# Antibody substitutions against a FeoA-like protein

The target is the ferrous iron transporter FeoA-like domain-containing protein from Sphingomonadales.

Target sequence: MDSRSQVTSQTLDALATGLTASVAGIAPSAGPLTHRLIELGFDEGALVEVIHQAPLGDPIAVRVDGSVVALRRALANHVLLADPA

Starting antibody Fv, with heavy chain (HC) and light chain (LC) each numbered sequentially: VH: EVQLLESGGGLVQPGGSLRLSCAASGFTFSSSHMSWVRQAPGKGLEWVSSISPSGRSTYYADSVKGRFTISRDNSKNTLYLQMNSLRAEDTAVYYCARIPIVTAGGEPSKDVWGQGTTVTVSS VL: QAVLTQPASLSASPGASASLTCTLRSGISVGDYSIYWYQQKPGSPPQYLLRYLSDSSKQQGSGVPSRFSGSKDASANAGILLISGLQSEDEADYYCMILQSNIFVFGGGTKLTVL

Co-folded model of the target and the binder:
Amino acid sequence: MDSRSQVTSQTLDALATGLTASVAGIAPSAGPLTHRLIELGFDEGALVEVIHQAPLGDPIAVRVDGSVVALRRALANHVLLADPA
Amino acid sequence: EVQLLESGGGLVQPGGSLRLSCAASGFTFSSSHMSWVRQAPGKGLEWVSSISPSGRSTYYADSVKGRFTISRDNSKNTLYLQMNSLRAEDTAVYYCARIPIVTAGGEPSKDVWGQGTTVTVSS
Amino acid sequence: QAVLTQPASLSASPGASASLTCTLRSGISVGDYSIYWYQQKPGSPPQYLLRYLSDSSKQQGSGVPSRFSGSKDASANAGILLISGLQSEDEADYYCMILQSNIFVFGGGTKLTVL
Repeated sequence: MDSRSQVTSQTLDALATGLTASVAGIAPSAGPLTHRLIELGFDEGALVEVIHQAPLGDPIAVRVDGSVVALRRALANHVLLADPA
Repeated sequence: EVQLLESGGGLVQPGGSLRLSCAASGFTFSSSHMSWVRQAPGKGLEWVSSISPSGRSTYYADSVKGRFTISRDNSKNTLYLQMNSLRAEDTAVYYCARIPIVTAGGEPSKDVWGQGTTVTVSS
Repeated sequence: QAVLTQPASLSASPGASASLTCTLRSGISVGDYSIYWYQQKPGSPPQYLLRYLSDSSKQQGSGVPSRFSGSKDASANAGILLISGLQSEDEADYYCMILQSNIFVFGGGTKLTVL
């Protein structure tokens, strides 16, 4: 299987502190959480940055849509990032 | 190698229209967040507009909202800026840019700017 | 009030250090933003230098000498670009930038002269 041809992106859970990425969308696994994640600002094209993480690595502090949101990694795992060049 | 090449600049009267193009090569254009940044003669950098990789989300500086439209054709690896209702203060060099953001490897993409195309709005 | 304020000019001697500031307006905190720095020489597009969020989260641009470094002064609400061991080739315009929401905001730029 050639995974290099898939648009399977990193999730926000995997984004390192201080890095900025573009949201590709919300994974289907979010189910009913989809609309809430969009309301927080995680819709397609949004630029997000992980600013900080708690000492145990969870939750993460994410700057999105002008606000900083504390986000559990289990939720961040539903936020797909745009595939890079 | 990664390259951006702007075209479509020129002399135009106030109220006129102009369409800029930016041809991209050497990277996966369809995965890149792309921007236009301008610089008036002797002045600093001003962000103008950005567009998401899919083209579905667009963002504009307040100074150009309602007059400029950013778009992209991913099949042609080309970014566009349609500029309508041009004003003297729109006179600038316009740069096409890919500003560093994260790639799949967890590293920011390399910053890439074109050489710019000059727009002059004058009677 | 401008979102980012930079002094218009700065002069320093070869071999010395220059400290370039980028002050955020009241109402937004430098601690919440990565500060991006760009260098621009006459007739050329800007070149990315580095990004600084914190000492544990920063990134040097490709090929940018280690004598360029970022920091912050929280009491001044400012990002700082430090250039040590100044060389004549460092004479250029320097811009800071932040991503505020989905828009990029540039400072007005500082012209660095190396005398």

Nothing here is measured; every structure and outcome is a computed prediction.

## 1. LC R51→S

Identify the impact of LC R51→S on predicted binding strength, taking the starting design as the baseline.

Result: Predicted binding strength decreases, so the baseline stays. Framework residue LC R51 lies against target G18 and hydrogen-bonds to its backbone, whereas serine makes no lasting contact. LC L53 picks up a contact with target G18, but in this setting that apparently does not make up for the long arginine.

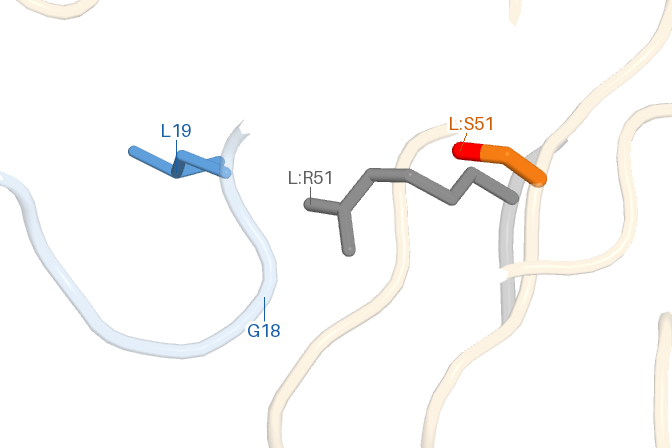
LC R51→S beside target G18 and L19, with the old side chain gray, the new one orange and target residues blue. In every panel, a dashed line is a polar contact in that particular model; the text counts only contacts that most of the models share.

## 2. HC S54→R

What is the expected affinity change for the HC S54→R mutant?

Result: A decrease is expected, and serine is kept. In CDR-H2, HC S54 hydrogen-bonds to target E44. Arginine might seem a natural partner for glutamate, but it only rests against it and bonds to the backbone of target A24 instead. Despite new CDR-H3 contacts, hydrogen bonds from HC S57 to the target E44 side chain and from LC S101 to target G66 disappear. A small hydroxyl probably fits this glutamate better than a long cation does.

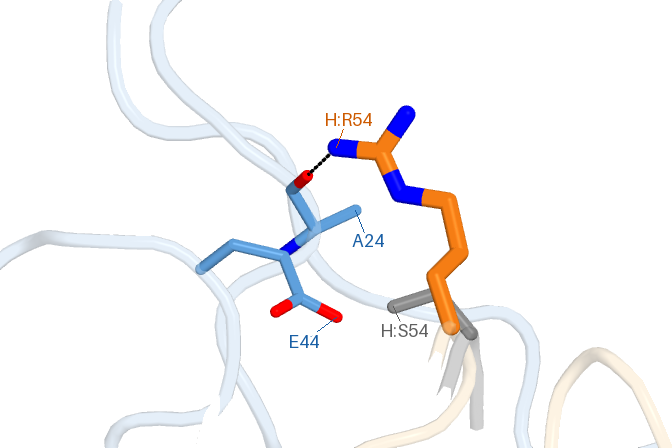
HC S54→R with target A24 and E44.

## 3. HC H33→Y, HC S57→L and HC A104→Y

Explain whether combining HC H33→Y, S57→L and A104→Y gains or loses predicted affinity compared with the baseline.

Result: It loses a great deal of predicted affinity and is discarded. In the baseline, HC H33 in CDR-H1 touches target L47, HC S57 in CDR-H2 hydrogen-bonds to target E44, and HC A104 in CDR-H3 grazes target Q10 and P84. The mutant cannot be placed reliably on the target. Leucine lacks the hydroxyl and both tyrosines add bulk, but this mutant alone cannot separate their effects.

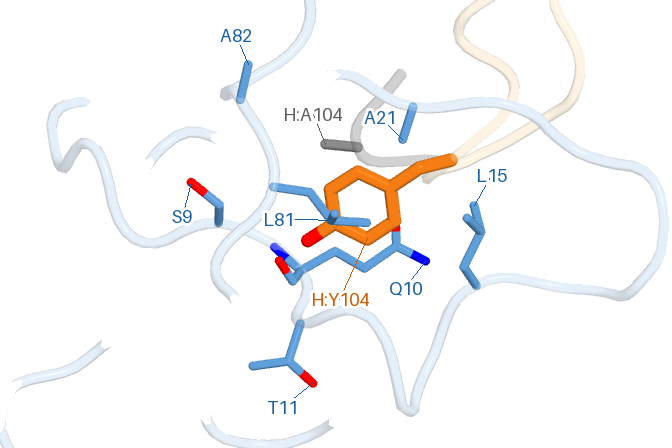
HC A104→Y overlaid on the baseline pose, near target Q10, L15, A21 and L81.

## 4. HC S52→R

Would the HC S52→R mutant be predicted to bind better or worse than the baseline?

Result: Far worse in the prediction, so serine stays. HC S52 is another CDR-H2 hydrogen-bond partner of target E44. No trustworthy complex emerges with arginine, leaving its contacts unknown. The likely difficulty is size, since a complementary charge helps little if the side chain has no room.

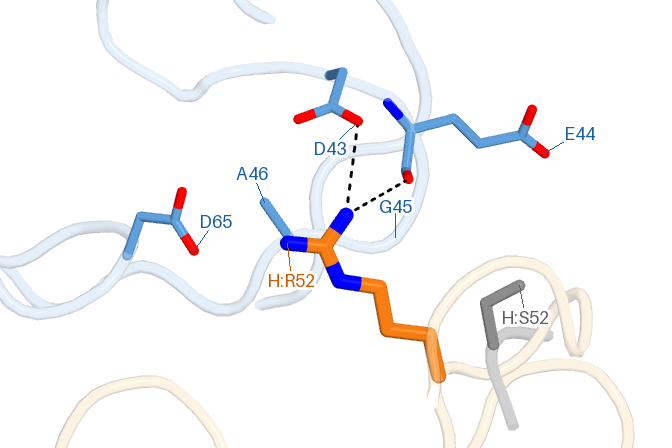
HC S52→R among target D43, E44, G45, A46 and D65.

## 5. LC N102→P

Is LC N102→P bad news for predicted binding?

Result: Yes, predicted binding weakens, and the substitution is dropped. LC N102 in CDR-L3 hydrogen-bonds to the backbone of target L47, while the mutant's binding geometry is uncertain. Proline cannot donate a hydrogen bond and restricts the shape of a loop, and either property could be responsible.

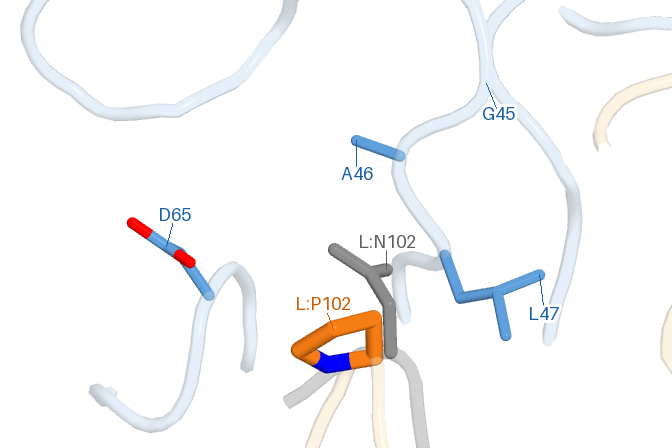
LC N102→P near target G45, A46, L47 and D65.

## 6. HC I101→T, LC R51→E and LC N102→P

Identify the combined impact of HC I101→T, LC R51→E and LC N102→P on modelled binding strength.

Result: Modelled binding strength falls sharply, and none is kept. The baseline sets HC I101 of CDR-H3 against target T20, while LC R51 and LC N102 bond to the backbones of target G18 and L47, respectively. The mutant has no dependable pose. The proline is already unfavorable alone; the larger loss suggests an added cost from one or both of the other substitutions.

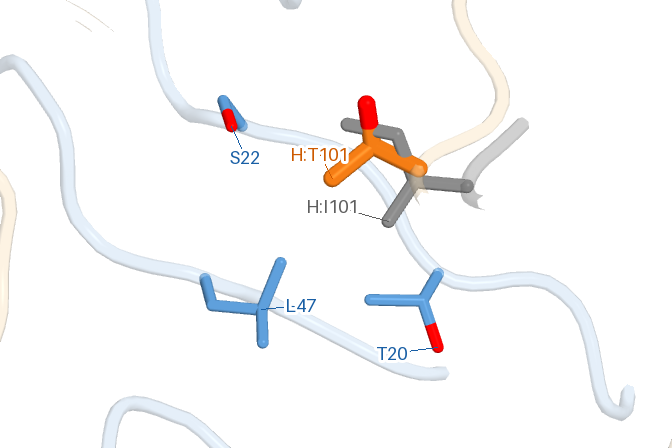
HC I101→T with target T20, S22 and L47.

## 7. HC I101→L

What affinity change is expected for HC I101→L?

Result: None to speak of is predicted, so isoleucine remains. Leucine preserves the contact with target T20 and also reaches target L47. The two side chains share their size and nonpolar character, which probably explains why either serves. An added contact does not necessarily bring a gain.

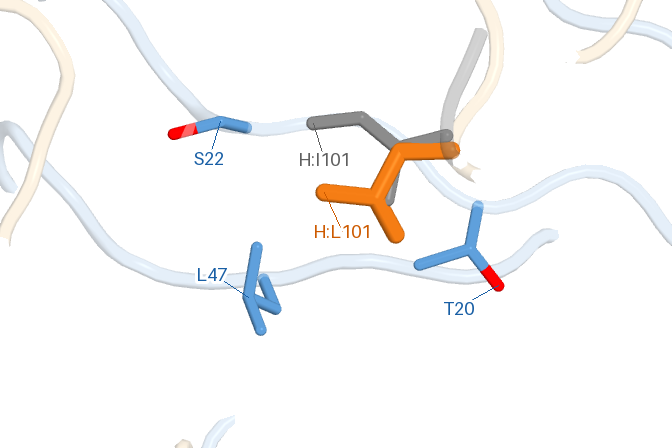
HC I101→L beside target T20, S22 and L47.

## 8. HC T103→M

Explain whether the HC T103→M mutant gains or loses computed affinity.

Result: Neither; computed affinity is about the same, and the baseline stands. Both threonine and methionine at this CDR-H3 position lean on target P84. That loop contact seems neither to need the hydroxyl nor to reward a longer nonpolar side chain.

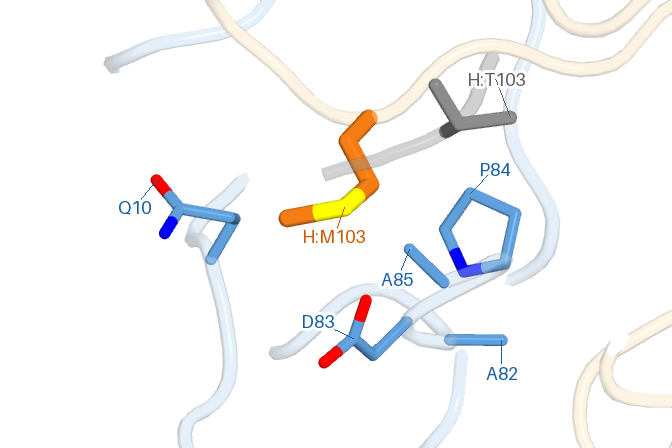
HC T103→M near target Q10, D83, P84 and A85.

## 9. HC P53→F, HC S57→N and LC L53→D

Would a mutant carrying HC P53→F, HC S57→N and LC L53→D be expected to bind better or worse than the baseline?

Result: It is expected to bind much worse and is set aside. Beforehand, HC P53 in CDR-H2 just brushes target S22 and A82, HC S57 bonds to target E44, and LC L53 in CDR-L2 sits against target I51. No reliable arrangement is found afterward. Crowding in CDR-H2 and a charge placed beside a nonpolar target residue are both plausible causes, but neither is isolated.

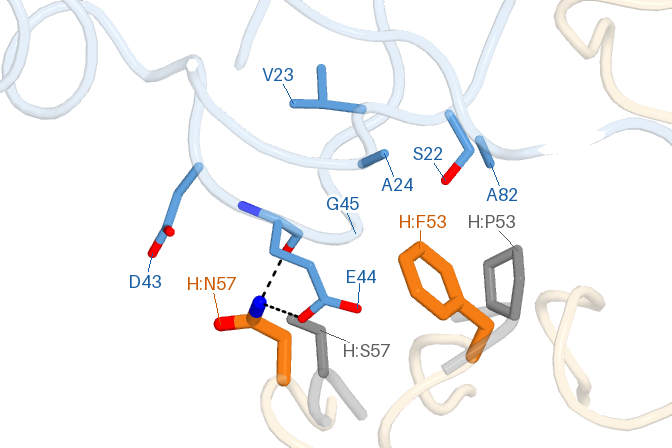
HC P53→F and HC S57→N around target S22, E44, G45 and A82.

## 10. HC S57→L

Does HC S57→L on its own spell trouble for predicted binding?

Result: Yes, predicted binding is far weaker, so serine is retained. HC S57 hydrogen-bonds to both the backbone and the side chain of target E44. The mutant's placement is unresolved, but a leucine side chain can form neither bond, which probably accounts for the loss. This substitution could by itself explain mutant 3, leaving the two tyrosines there unjudged.

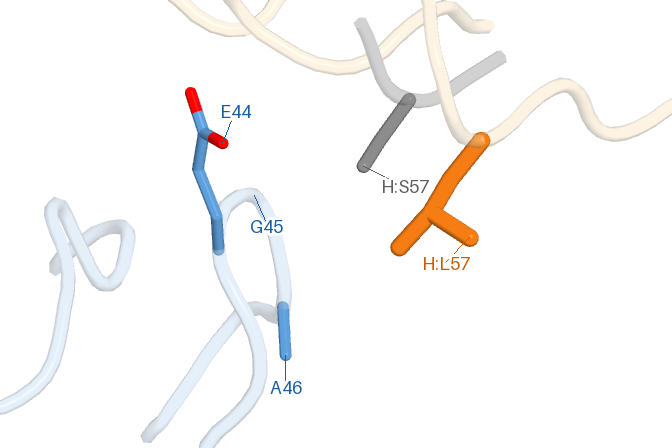
HC S57→L with target E44, G45 and A46.

## 11. HC R56→K

Identify the effect of HC R56→K on computed binding strength.

Result: Computed binding strength increases, and this mutant becomes the baseline. Arginine at this CDR-H2 position only skims target E44, whereas lysine settles against it. HC P53 also comes into firmer contact with target A82. The slimmer lysine may bring its positive charge to the glutamate more comfortably, while leaving the serines' hydrogen bonds intact.

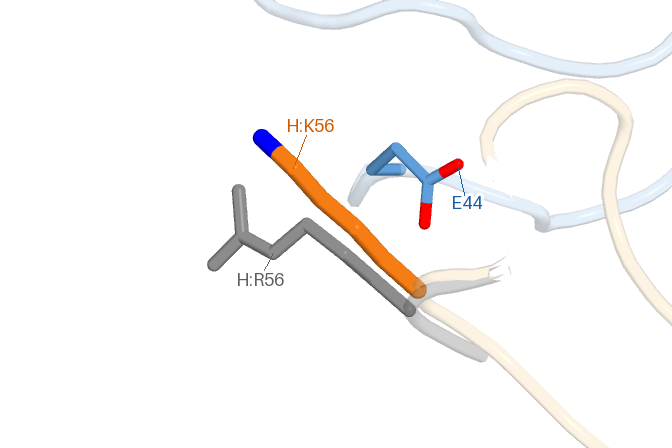
HC R56→K beside target E44.

## 12. HC K56→D

What is the expected affinity change when the baseline takes HC K56→D?

Result: A large decrease is expected, so lysine stays. Its contact with target E44 gives way to a negative charge close to that negative glutamate. In CDR-H3, HC I101 takes over target A21 from HC V102, and HC T103 gains contacts with target D83 and P84. Charge repulsion likely outweighs these gains, consistent with both arginine and lysine faring better here.

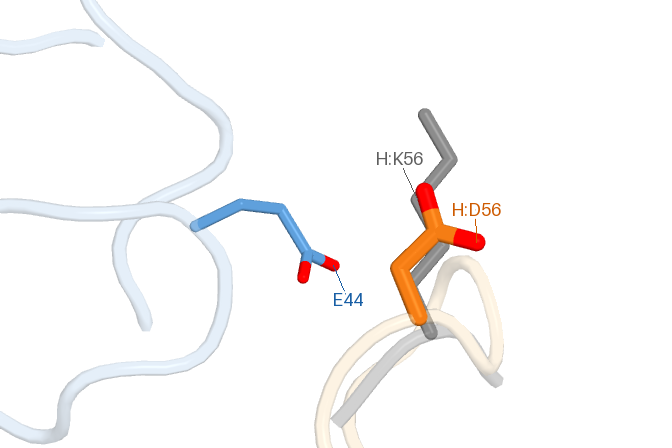
HC K56→D beside target E44.

## 13. LC L99→I

Explain whether LC L99→I gains or loses predicted affinity relative to the baseline.

Result: It gains predicted affinity and joins HC K56 in the baseline. Like leucine, isoleucine at this CDR-L3 position touches target L47 and uses its backbone to hydrogen-bond with target R63, but it also meets target T20. Meanwhile HC I101 gains target L47 and HC T103 gains target P84, though HC V102 loses target A21. Branching nearer the backbone may fill the space between target T20 and L47 more snugly.

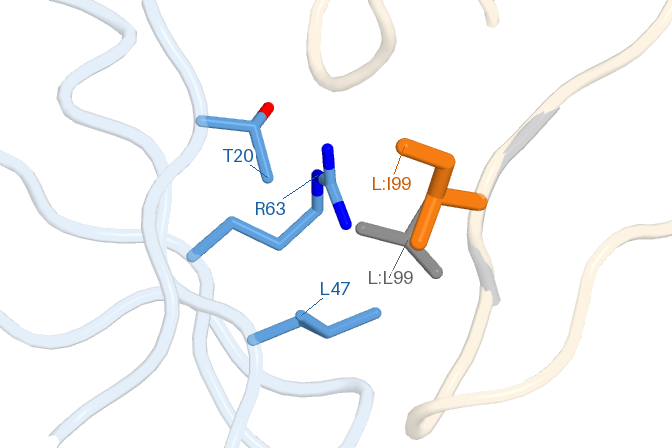
LC L99→I with target T20, L47 and R63.

## 14. HC H33→Y, HC P100→N and LC R51→S

Would HC H33→Y, HC P100→N and LC R51→S together make modelled binding better or worse?

Result: Modelled binding is better, and all three enter the baseline. HC Y33 keeps histidine's contact with target L47. In CDR-H3, HC N100 lightly touches target T20, where proline had no persistent contact. LC S51 gives up arginine's hold on target G18, but LC L53 now meets that glycine, LC Q59 meets target L19, and LC Y36 regains the hydrogen bond to target T20 that it had at the start. HC P53 loses contact with target S22.

Since LC R51→S alone is unfavorable in mutant 1, its cost is presumably offset or altered in this setting. No single substitution can take the credit.

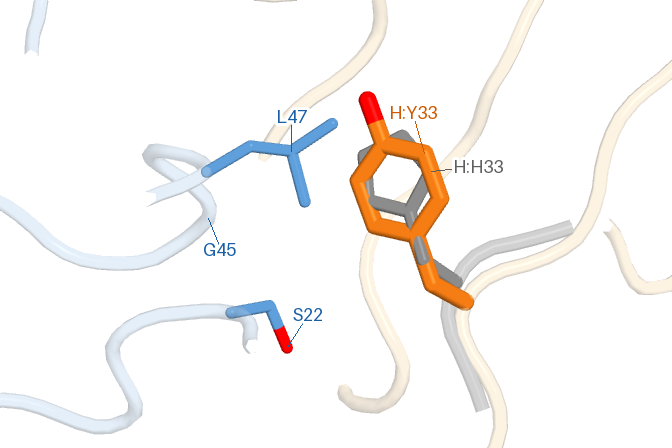
HC H33→Y near target S22, G45 and L47.

## 15. HC E107→K

Is HC E107→K bad news for computed binding?

Result: It is neither good nor bad for computed binding, and glutamate stays. Neither side chain at this CDR-H3 position steadily engages the target, although HC Y59 gains a contact with target G45 in the mutant. Unlike at HC position 56, reversing the charge probably matters little because it has no close target partner.

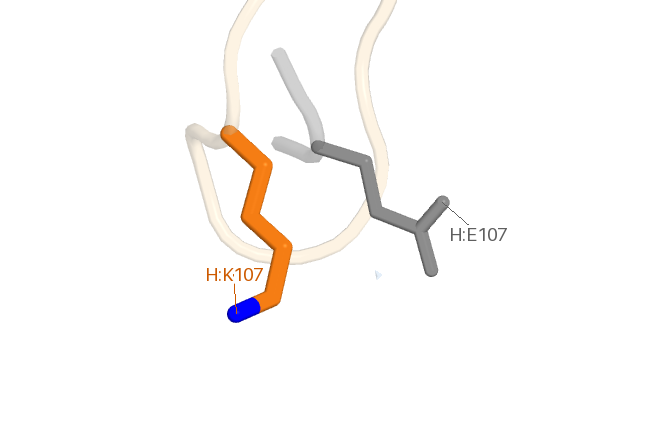
HC E107→K, with no target residue near enough to draw.

## 16. HC S52→Y

Identify the impact of HC S52→Y on predicted binding strength.

Result: Predicted binding strength drops steeply, and the baseline is unchanged. Serine hydrogen-bonds to target E44, while the tyrosine mutant yields no convincing complex. Tyrosine also has a hydroxyl, but carries it at the far end of a large ring. Together with the arginine in mutant 4, this suggests that the position needs a small side chain.

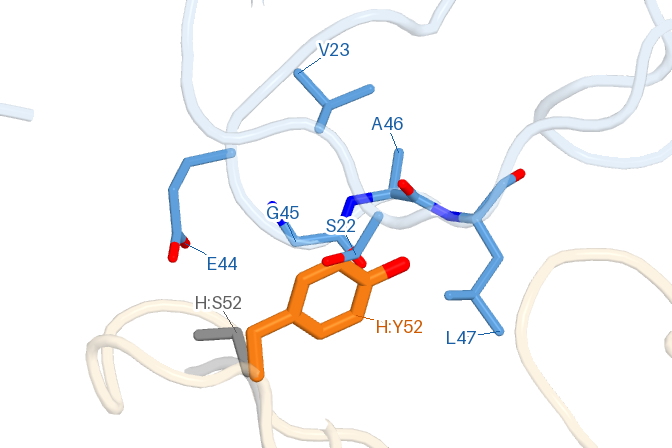
HC S52→Y overlaid on the baseline pose, among target S22, E44, G45 and L47.

## 17. HC P53→W, LC S34→A and LC S101→I

What affinity change is expected from HC P53→W, LC S34→A and LC S101→I together?

Result: A large decrease is predicted, and none is adopted. In the baseline, HC P53 grazes target S22 and A82, and LC S34 in CDR-L1 hydrogen-bonds to target E49. LC S101 in CDR-L3 touches target D65 and bonds to the backbone of target G66. The mutant's contacts cannot be assigned with confidence. Losing the hydroxyls, adding bulk, or both could be at fault.

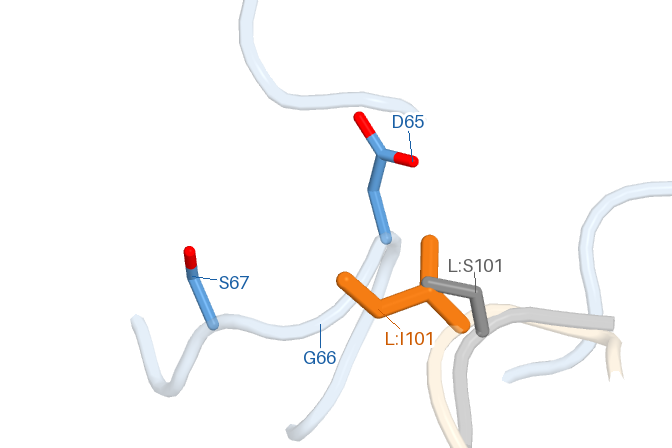
LC S101→I overlaid on the baseline pose, beside target D65, G66 and S67.

## 18. HC S57→Y, LC S34→T and LC L53→T

Explain whether combining HC S57→Y, LC S34→T and LC L53→T gains or loses modelled affinity.

Result: It loses modelled affinity heavily, and the baseline holds. The original serines bond to target E44 and E49, respectively, and LC L53 covers target G18 and I51. How the mutant would sit is unclear. HC S57→Y is a reasonable suspect given mutant 10, but the two threonines may contribute.

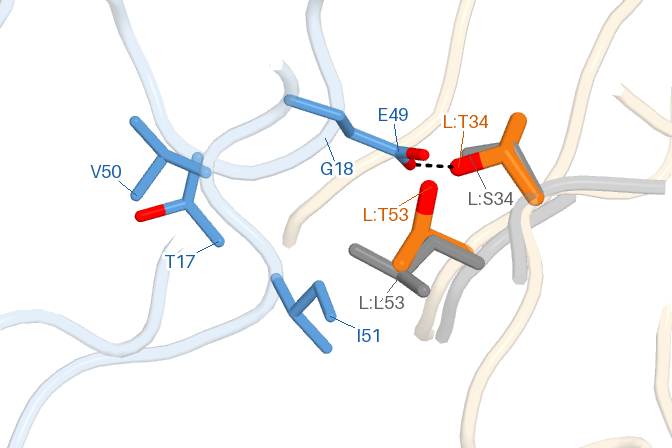
LC L53→T and LC S34→T near target T17, G18, E49 and I51.

## The final design and what the target favors

The best design overall is mutant 14, predicted to bind far better than the start and modelled with a confident interface. It carries HC H33→Y, R56→K and P100→N, along with LC R51→S and L99→I.

Final sequence: VH: EVQLLESGGGLVQPGGSLRLSCAASGFTFSSSYMSWVRQAPGKGLEWVSSISPSGKSTYYADSVKGRFTISRDNSKNTLYLQMNSLRAEDTAVYYCARINIVTAGGEPSKDVWGQGTTVTVSS VL: QAVLTQPASLSASPGASASLTCTLRSGISVGDYSIYWYQQKPGSPPQYLLSYLSDSSKQQGSGVPSRFSGSKDASANAGILLISGLQSEDEADYYCMIIQSNIFVFGGGTKLTVL

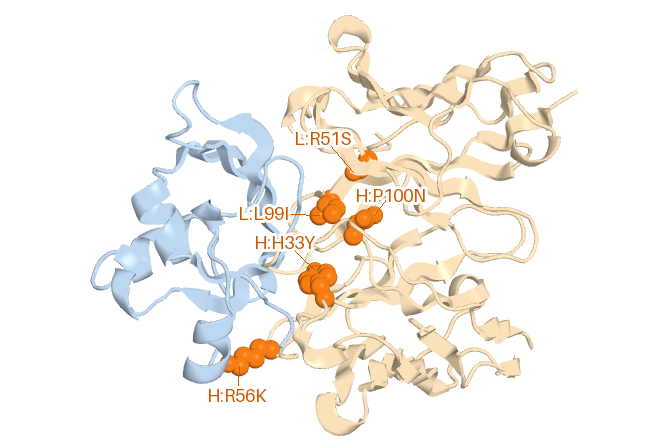
The final complex, with the target pale blue, the binder pale orange and side chains that differ from the start as orange spheres.

Around target E44, the predictions favor small hydrogen-bonding side chains, namely HC S52, S54 and S57. They also favor a positive charge at HC position 56, with lysine ahead of arginine.

At target T20 and L47, they favor closely fitted nonpolar groups. Isoleucine outperforms leucine at LC position 99, while either serves at HC position 101. HC Y33 and LC F104 also lie against target L47, and HC V102 pairs backbone to backbone with target T20.

Further hydrogen bonds complete the modelled interface: HC Y59 and LC N102 to target G45, LC S34 to target E49, LC Y36 to target T20, and LC S101 to target G66. Most of these are not tested individually.

The predictions disfavor bulky replacements for the CDR-H2 serines, a negative charge at HC position 56 and proline at LC position 102. They support giving up LC R51 only in the final combination, alongside HC Y33 and N100.